# Substitutions in a nanobody against the PPP1R3B CBM21 domain

The starting design was a 121-residue nanobody that could not be placed reliably on its target, the CBM21 domain of human protein phosphatase 1 regulatory subunit 3B. Every structure and binding outcome described here was computed rather than measured.

Target sequence: RNRLQADHVCLENCVLKDKAIAGTVKVQNLAFEKTVKIRMTFDTWKSYTDFPCQYVKDTYAGSDRDTFSFDISLPEKIQSYERMEFAVYYECNGQTYWDSNRGKNYRII

Starting nanobody: QWQLVESGGGLVQAGGSLRLSCTASGFTFSDYAMGWYRQTAGNEREWVAWIKDNGNTIYADSVKGRFTISRDNAKNTVYLQMNSLKPEDTAVYYCAAAKSPTRRSRDDYYWGQGTPVTVSS

Each variant was made from, and compared with, the best design so far, called the reference. Substitutions were all in the nanobody, and numbering runs sequentially along each chain rather than following an antibody scheme.

## p.Trp50Met

Replacing Trp50 in CDR2 with methionine was expected to make little difference. Neither the large ring nor the flexible chain gave a dependable pose, so there were no contacts to compare. The starting design remained the reference.

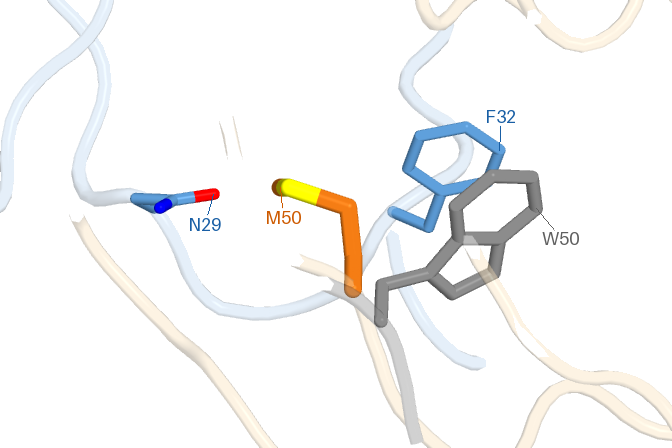
p.Trp50Met near target Asn29 and Phe32, with the old side chain gray, the new one orange and target residues blue. Only one of the repeated predictions is pictured each time, with dashes for its possible hydrogen bonds; the text counts only contacts that most of the models share.

## p.Arg103Tyr

Tyrosine in place of CDR3's Arg103 was expected to help, and this variant became the reference. The nanobody now took a defined position, with Tyr103 resting against target Glu33 and sharing a main-chain hydrogen bond with target Lys34. Arginine could form that bond too, so the ring may have helped by packing or by shaping the loop.

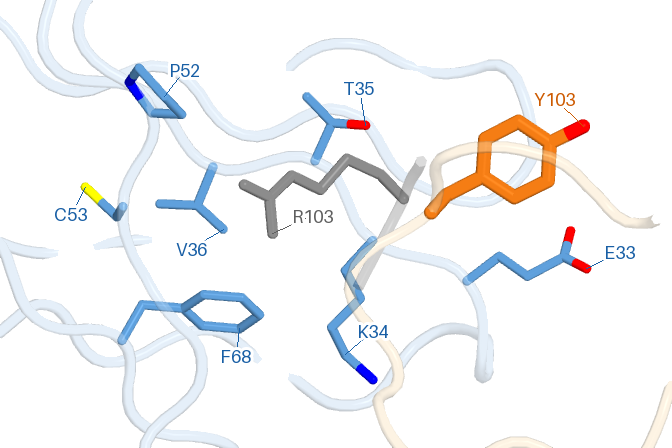
p.Arg103Tyr among target residues including Glu33, Lys34 and Thr35.

## p.Tyr103Pro

Proline at the same position was expected to hurt. The pose became uncertain, and with it the contacts to target Glu33 and Lys34. Proline lacks an amide hydrogen and restricts the backbone, which probably suited this stretch of main-chain pairing poorly.

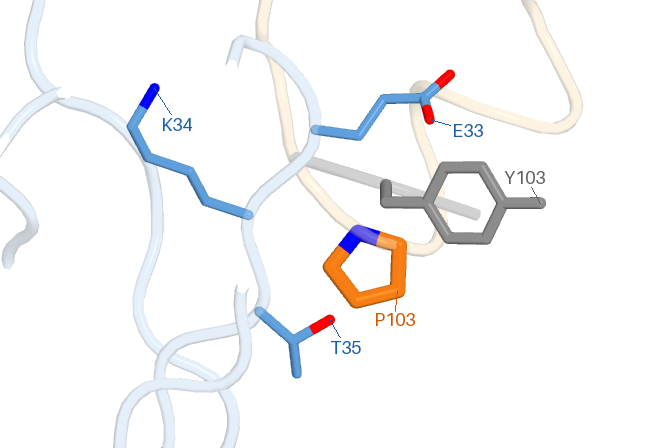
p.Tyr103Pro beside target Glu33, Lys34 and Thr35.

## p.Thr57Ser

Trimming CDR2's Thr57 to serine was predicted to hurt. The threonine had no consistent target contact, yet losing its methyl group left the pose unresolved. The contacts did not explain this.

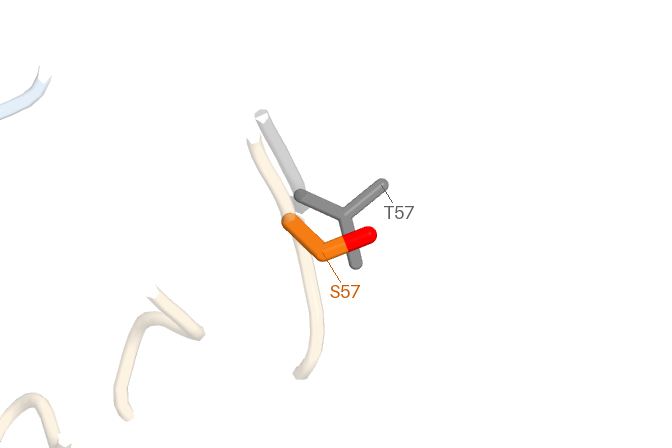
p.Thr57Ser, with no target residue near enough to draw.

## p.Asp108Asn

Neutralizing Asp108 in CDR3 with asparagine was also expected to hurt. The aspartate had no regular partner on the target, but the variant could not be placed reliably. An indirect effect on loop shape was one possibility.

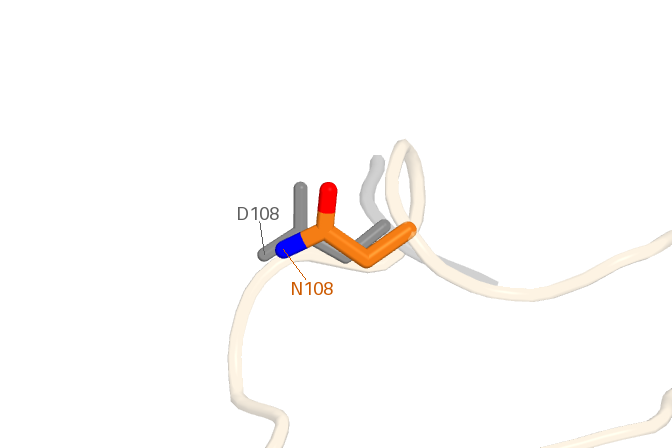
p.Asp108Asn, with no target residue within drawing range.

## p.Pro101Lys

Exchanging CDR3's Pro101 for lysine was expected to hurt greatly. The proline had nestled against target Phe32 and Tyr55 while its backbone bonded to that of target Lys34. Lysine gave no trustworthy pose, perhaps because a flexible, charged chain could not replace a compact ring beside aromatic residues.

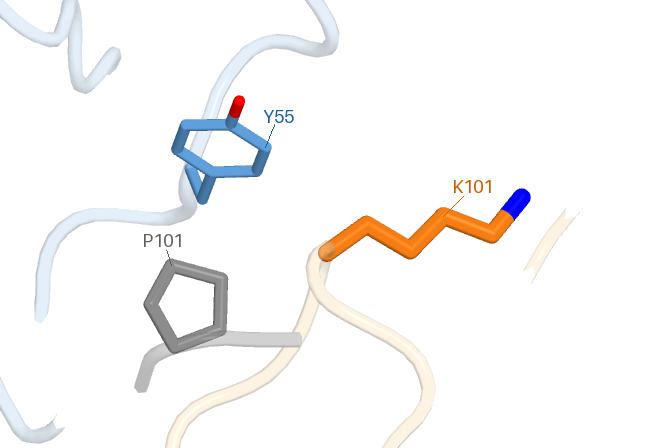
p.Pro101Lys near target Tyr55, with the old binder overlaid on the new pose.

## p.Asn56Ser/p.Tyr103Thr

Serine at CDR2 position 56 with threonine at CDR3 position 103 left predicted binding about level, and neither was kept. Asn56 had hydrogen-bonded to the backbones of target Gly62 and Ser63; the shorter serine reached only Gly62. Thr103 still lay against target Glu33 but lost the main-chain bond to target Lys34. New packing between nanobody Asn54 and target Ala61 may have offset some of the loss.

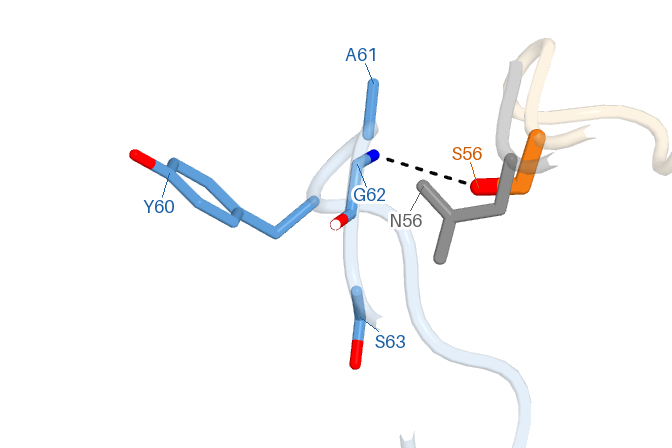
p.Asn56Ser alongside target Tyr60, Ala61, Gly62 and Ser63.

## p.Asp53Tyr/p.Pro101Tyr

Tyrosines at CDR2 position 53 and CDR3 position 101 were together expected to hurt. They removed both the aspartate's salt bridge to target Lys57 and the proline ring beside target Phe32 and Tyr55. No clear pose emerged, and neither substitution could be blamed alone.

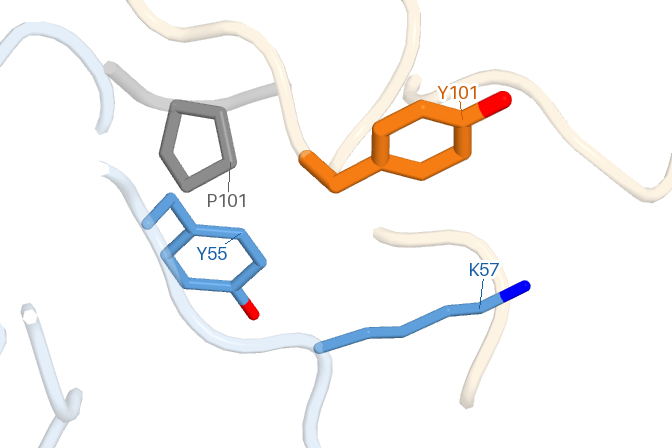
p.Pro101Tyr near target Tyr55 and Lys57, with the old binder overlaid on the new pose.

## p.Ser100Glu

Glutamate for CDR3's Ser100 was expected to be neutral and was not retained. Serine had only grazed target Phe32 and Tyr55, whereas glutamate leaned on Tyr55. Changes elsewhere may have cancelled out: nanobody Thr102 gained packing with target Phe68, for example, while nanobody Trp47 lost it with target Ala31.

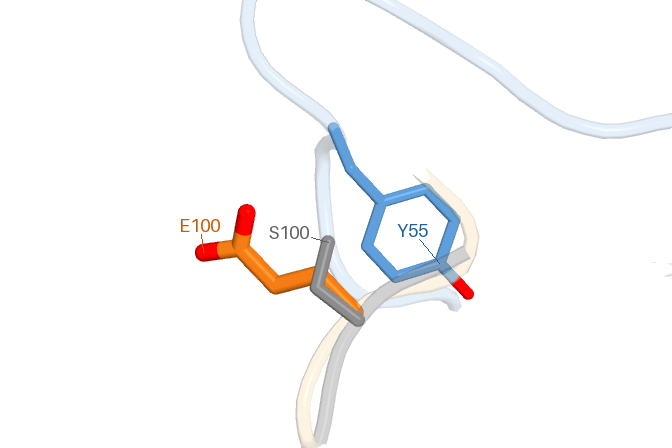
p.Ser100Glu next to target Tyr55.

## p.Pro101Gln

Glutamine at position 101 was predicted to hurt. The proline's fit against target Phe32 and Tyr55 again gave way to an uncertain pose. Because glutamine is uncharged, the missing ring seemed a likelier common cause than charge.

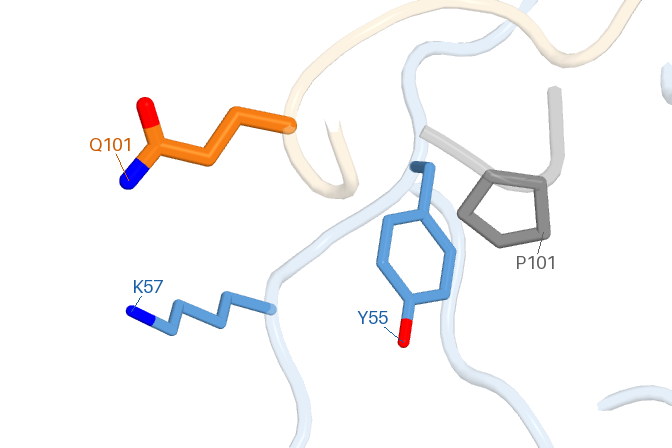
p.Pro101Gln near target Tyr55 and Lys57, with the old binder overlaid on the new pose.

## p.Ser100Asp

Aspartate at position 100 was expected to help, and it joined Tyr103 in the reference. It turned serine's glancing contact with target Tyr55 into packing. Framework Trp47 also settled against target Asn93, although nanobody Lys52 left target Phe32. Since glutamate had brought no benefit, the shorter side chain probably mattered as well as any effect of charge.

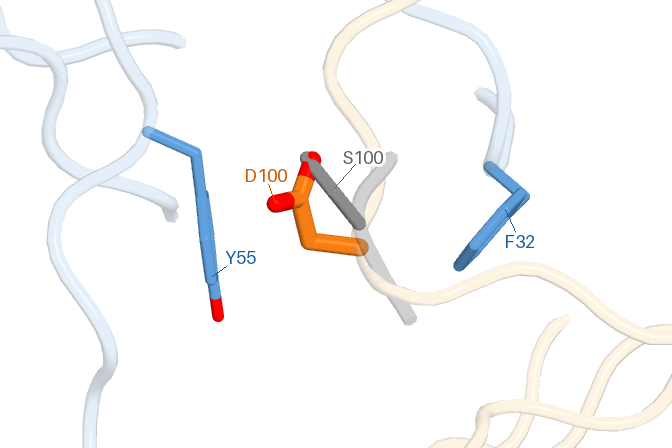
p.Ser100Asp beside target Phe32 and Tyr55.

## p.Asp100Ile/p.Tyr103Pro

Combining isoleucine at 100 with proline at 103 was expected to hurt severely. The replaced CDR3 residues had engaged target Tyr55, Glu33 and Lys34, and no reliable pose survived. Proline had already been unfavorable alone, so isoleucine's share was unknown.

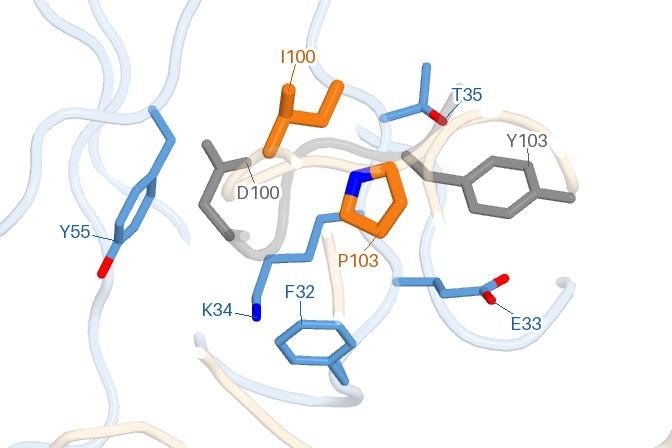
p.Asp100Ile/p.Tyr103Pro with target Phe32, Glu33, Lys34, Thr35 and Tyr55.

## p.Lys52Arg/p.Arg106His

Arginine at CDR2 position 52 with histidine at CDR3 position 106 was expected to help greatly, and both entered the reference. Lys52 had offered only a salt bridge to target Asp66. Arg52 kept it, lay against target Phe32 and hydrogen-bonded to target Tyr55, despite the nearby positive charge of target Lys34. Its flat guanidinium group, rich in hydrogen-bond donors, plausibly suited this aromatic and acidic patch.

His106 replaced a salt bridge to target Glu33 with a hydrogen bond. Nearby, the nanobody's Tyr103 gained a backbone hydrogen bond to target Thr35, and its Arg104 bonded to target Gln54. Neither substitution was tested alone, so the credit belonged to the pair.

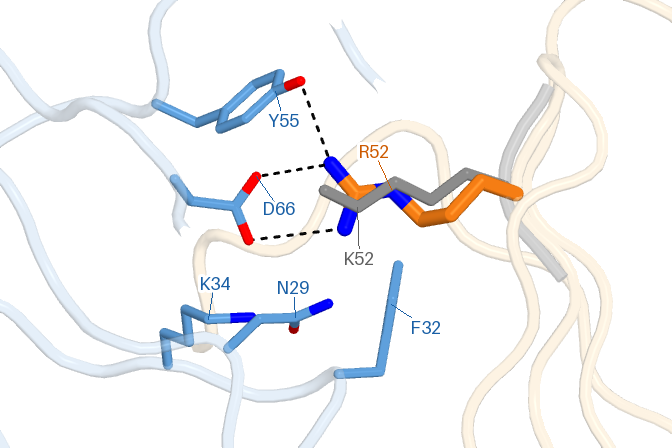
p.Lys52Arg among target Asn29, Phe32, Lys34, Tyr55 and Asp66.

## p.Asn56Tyr

Enlarging CDR2's Asn56 to tyrosine was expected to hurt. Asparagine by now only brushed target Ser63, while the ring spread across target Asn29, Gly62, Ser63 and Asp64. However, CDR3 lost hydrogen bonds to target Tyr55 and Thr35 and packing with target Phe68. Added bulk in one loop may have unseated another.

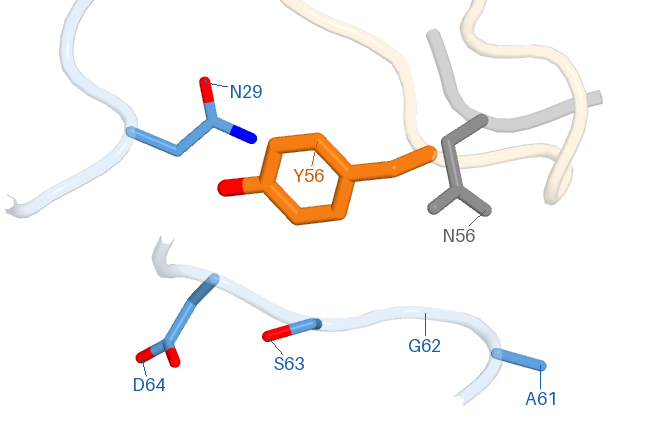
p.Asn56Tyr near target Asn29, Gly62, Ser63 and Asp64.

## p.Thr102Asp

Little change was expected from aspartate at CDR3 position 102, so threonine stayed. Packing against target Phe68 persisted, while the hydrogen bond to target Tyr55's backbone disappeared. New bonds from CDR2 to target Asn29 and Gly62 may have compensated.

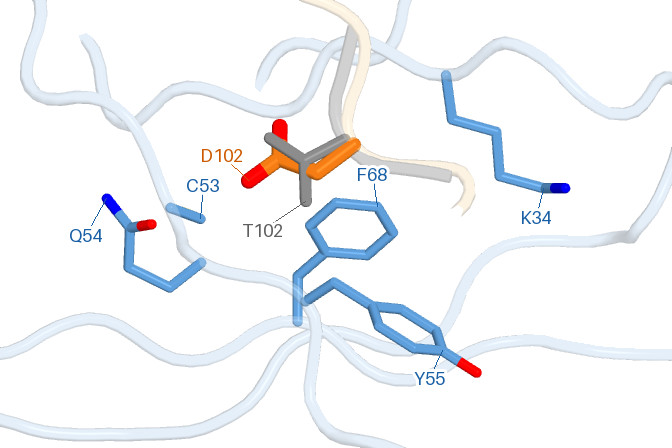
p.Thr102Asp near target Gln54, Tyr55 and Phe68.

## p.Trp50Phe

Phenylalanine at CDR2 position 50 was expected neither to help nor to hurt, and tryptophan was retained. Both rings rested on target Phe32, suggesting that the smaller one sufficed.

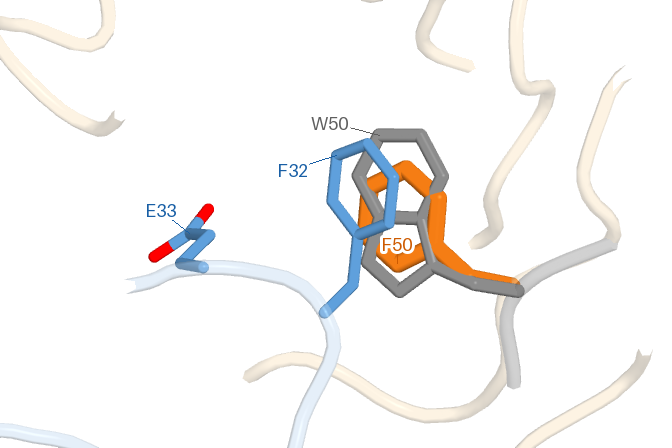
p.Trp50Phe beside target Phe32 and Glu33.

## p.Trp50Ile

Isoleucine at that position was predicted to hurt. It still met target Phe32, and although nanobody Tyr103 lost its bond to target Thr35, the same had happened with phenylalanine. A branched side chain may have fitted less well than a flat ring. Methionine, tried before any pose was defined, said little about this.

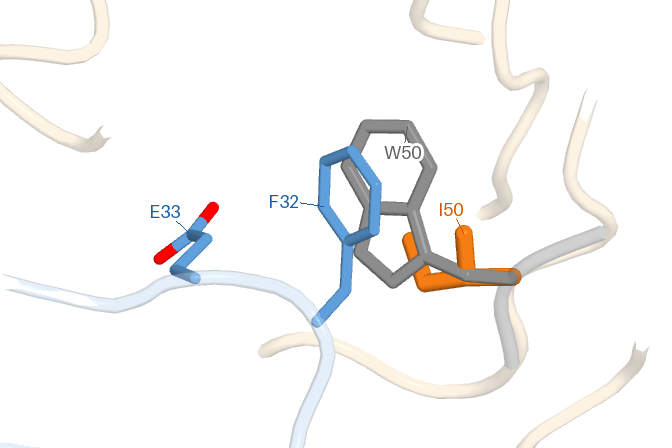
p.Trp50Ile beside target Phe32 and Glu33.

## p.Tyr103Ile

Changing Tyr103 to isoleucine was expected to hurt greatly. Isoleucine scarcely reached target Glu33, and the backbone hydrogen bonds to target Lys34 and Thr35 vanished. Its CDR3 neighbors also lost bonds to target Tyr55 and Gln54, suggesting that the loop had shifted. Branching alone was an unlikely cause, since threonine, which kept the Glu33 packing, had been tolerated in an earlier pair.

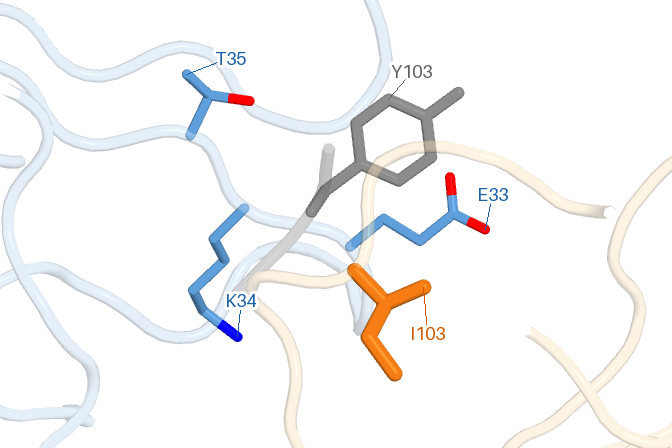
p.Tyr103Ile next to target Glu33, Lys34 and Thr35.

## The final design

The best design carried p.Lys52Arg/p.Ser100Asp/p.Arg103Tyr/p.Arg106His. It was predicted to bind far better than the starting nanobody, with a confidently modelled interface.

Final nanobody: QWQLVESGGGLVQAGGSLRLSCTASGFTFSDYAMGWYRQTAGNEREWVAWIRDNGNTIYADSVKGRFTISRDNAKNTVYLQMNSLKPEDTAVYYCAAAKDPTYRSHDDYYWGQGTPVTVSS

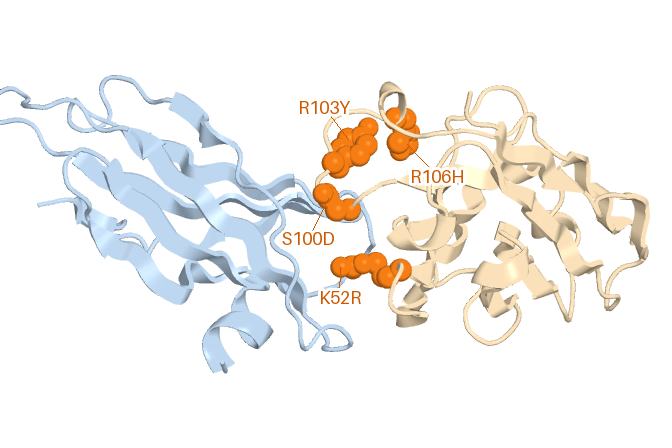
The final complex, with the target pale blue, the nanobody pale orange and substituted side chains as orange spheres.

## What this target wants from a binder

The predictions favored surrounding target Phe32, here with nanobody Ala33, Trp50, Arg52, Ala98 and Pro101. Position 50 did best with an aromatic ring, and position 101 with proline. Against target Tyr55, aspartate at 100 was preferred to serine or glutamate.

They also favored a CDR3 backbone paired with target Lys34 through Pro101 and Tyr103, with the tyrosine resting on target Glu33. That glutamate took hydrogen bonds from nanobody Tyr37, His106 and Tyr109. Arg52 and His106 were favored together, and CDR2 matched the target's charges, with Arg52 facing target Asp66 and Asp53 facing target Lys57.

The predictions argued against replacing Pro101, and against proline or isoleucine at 103, isoleucine at 50 and tyrosine at 56. They also favored keeping nanobody Thr57 and Asp108, where even conservative substitutions were expected to hurt although neither residue steadily touched the target.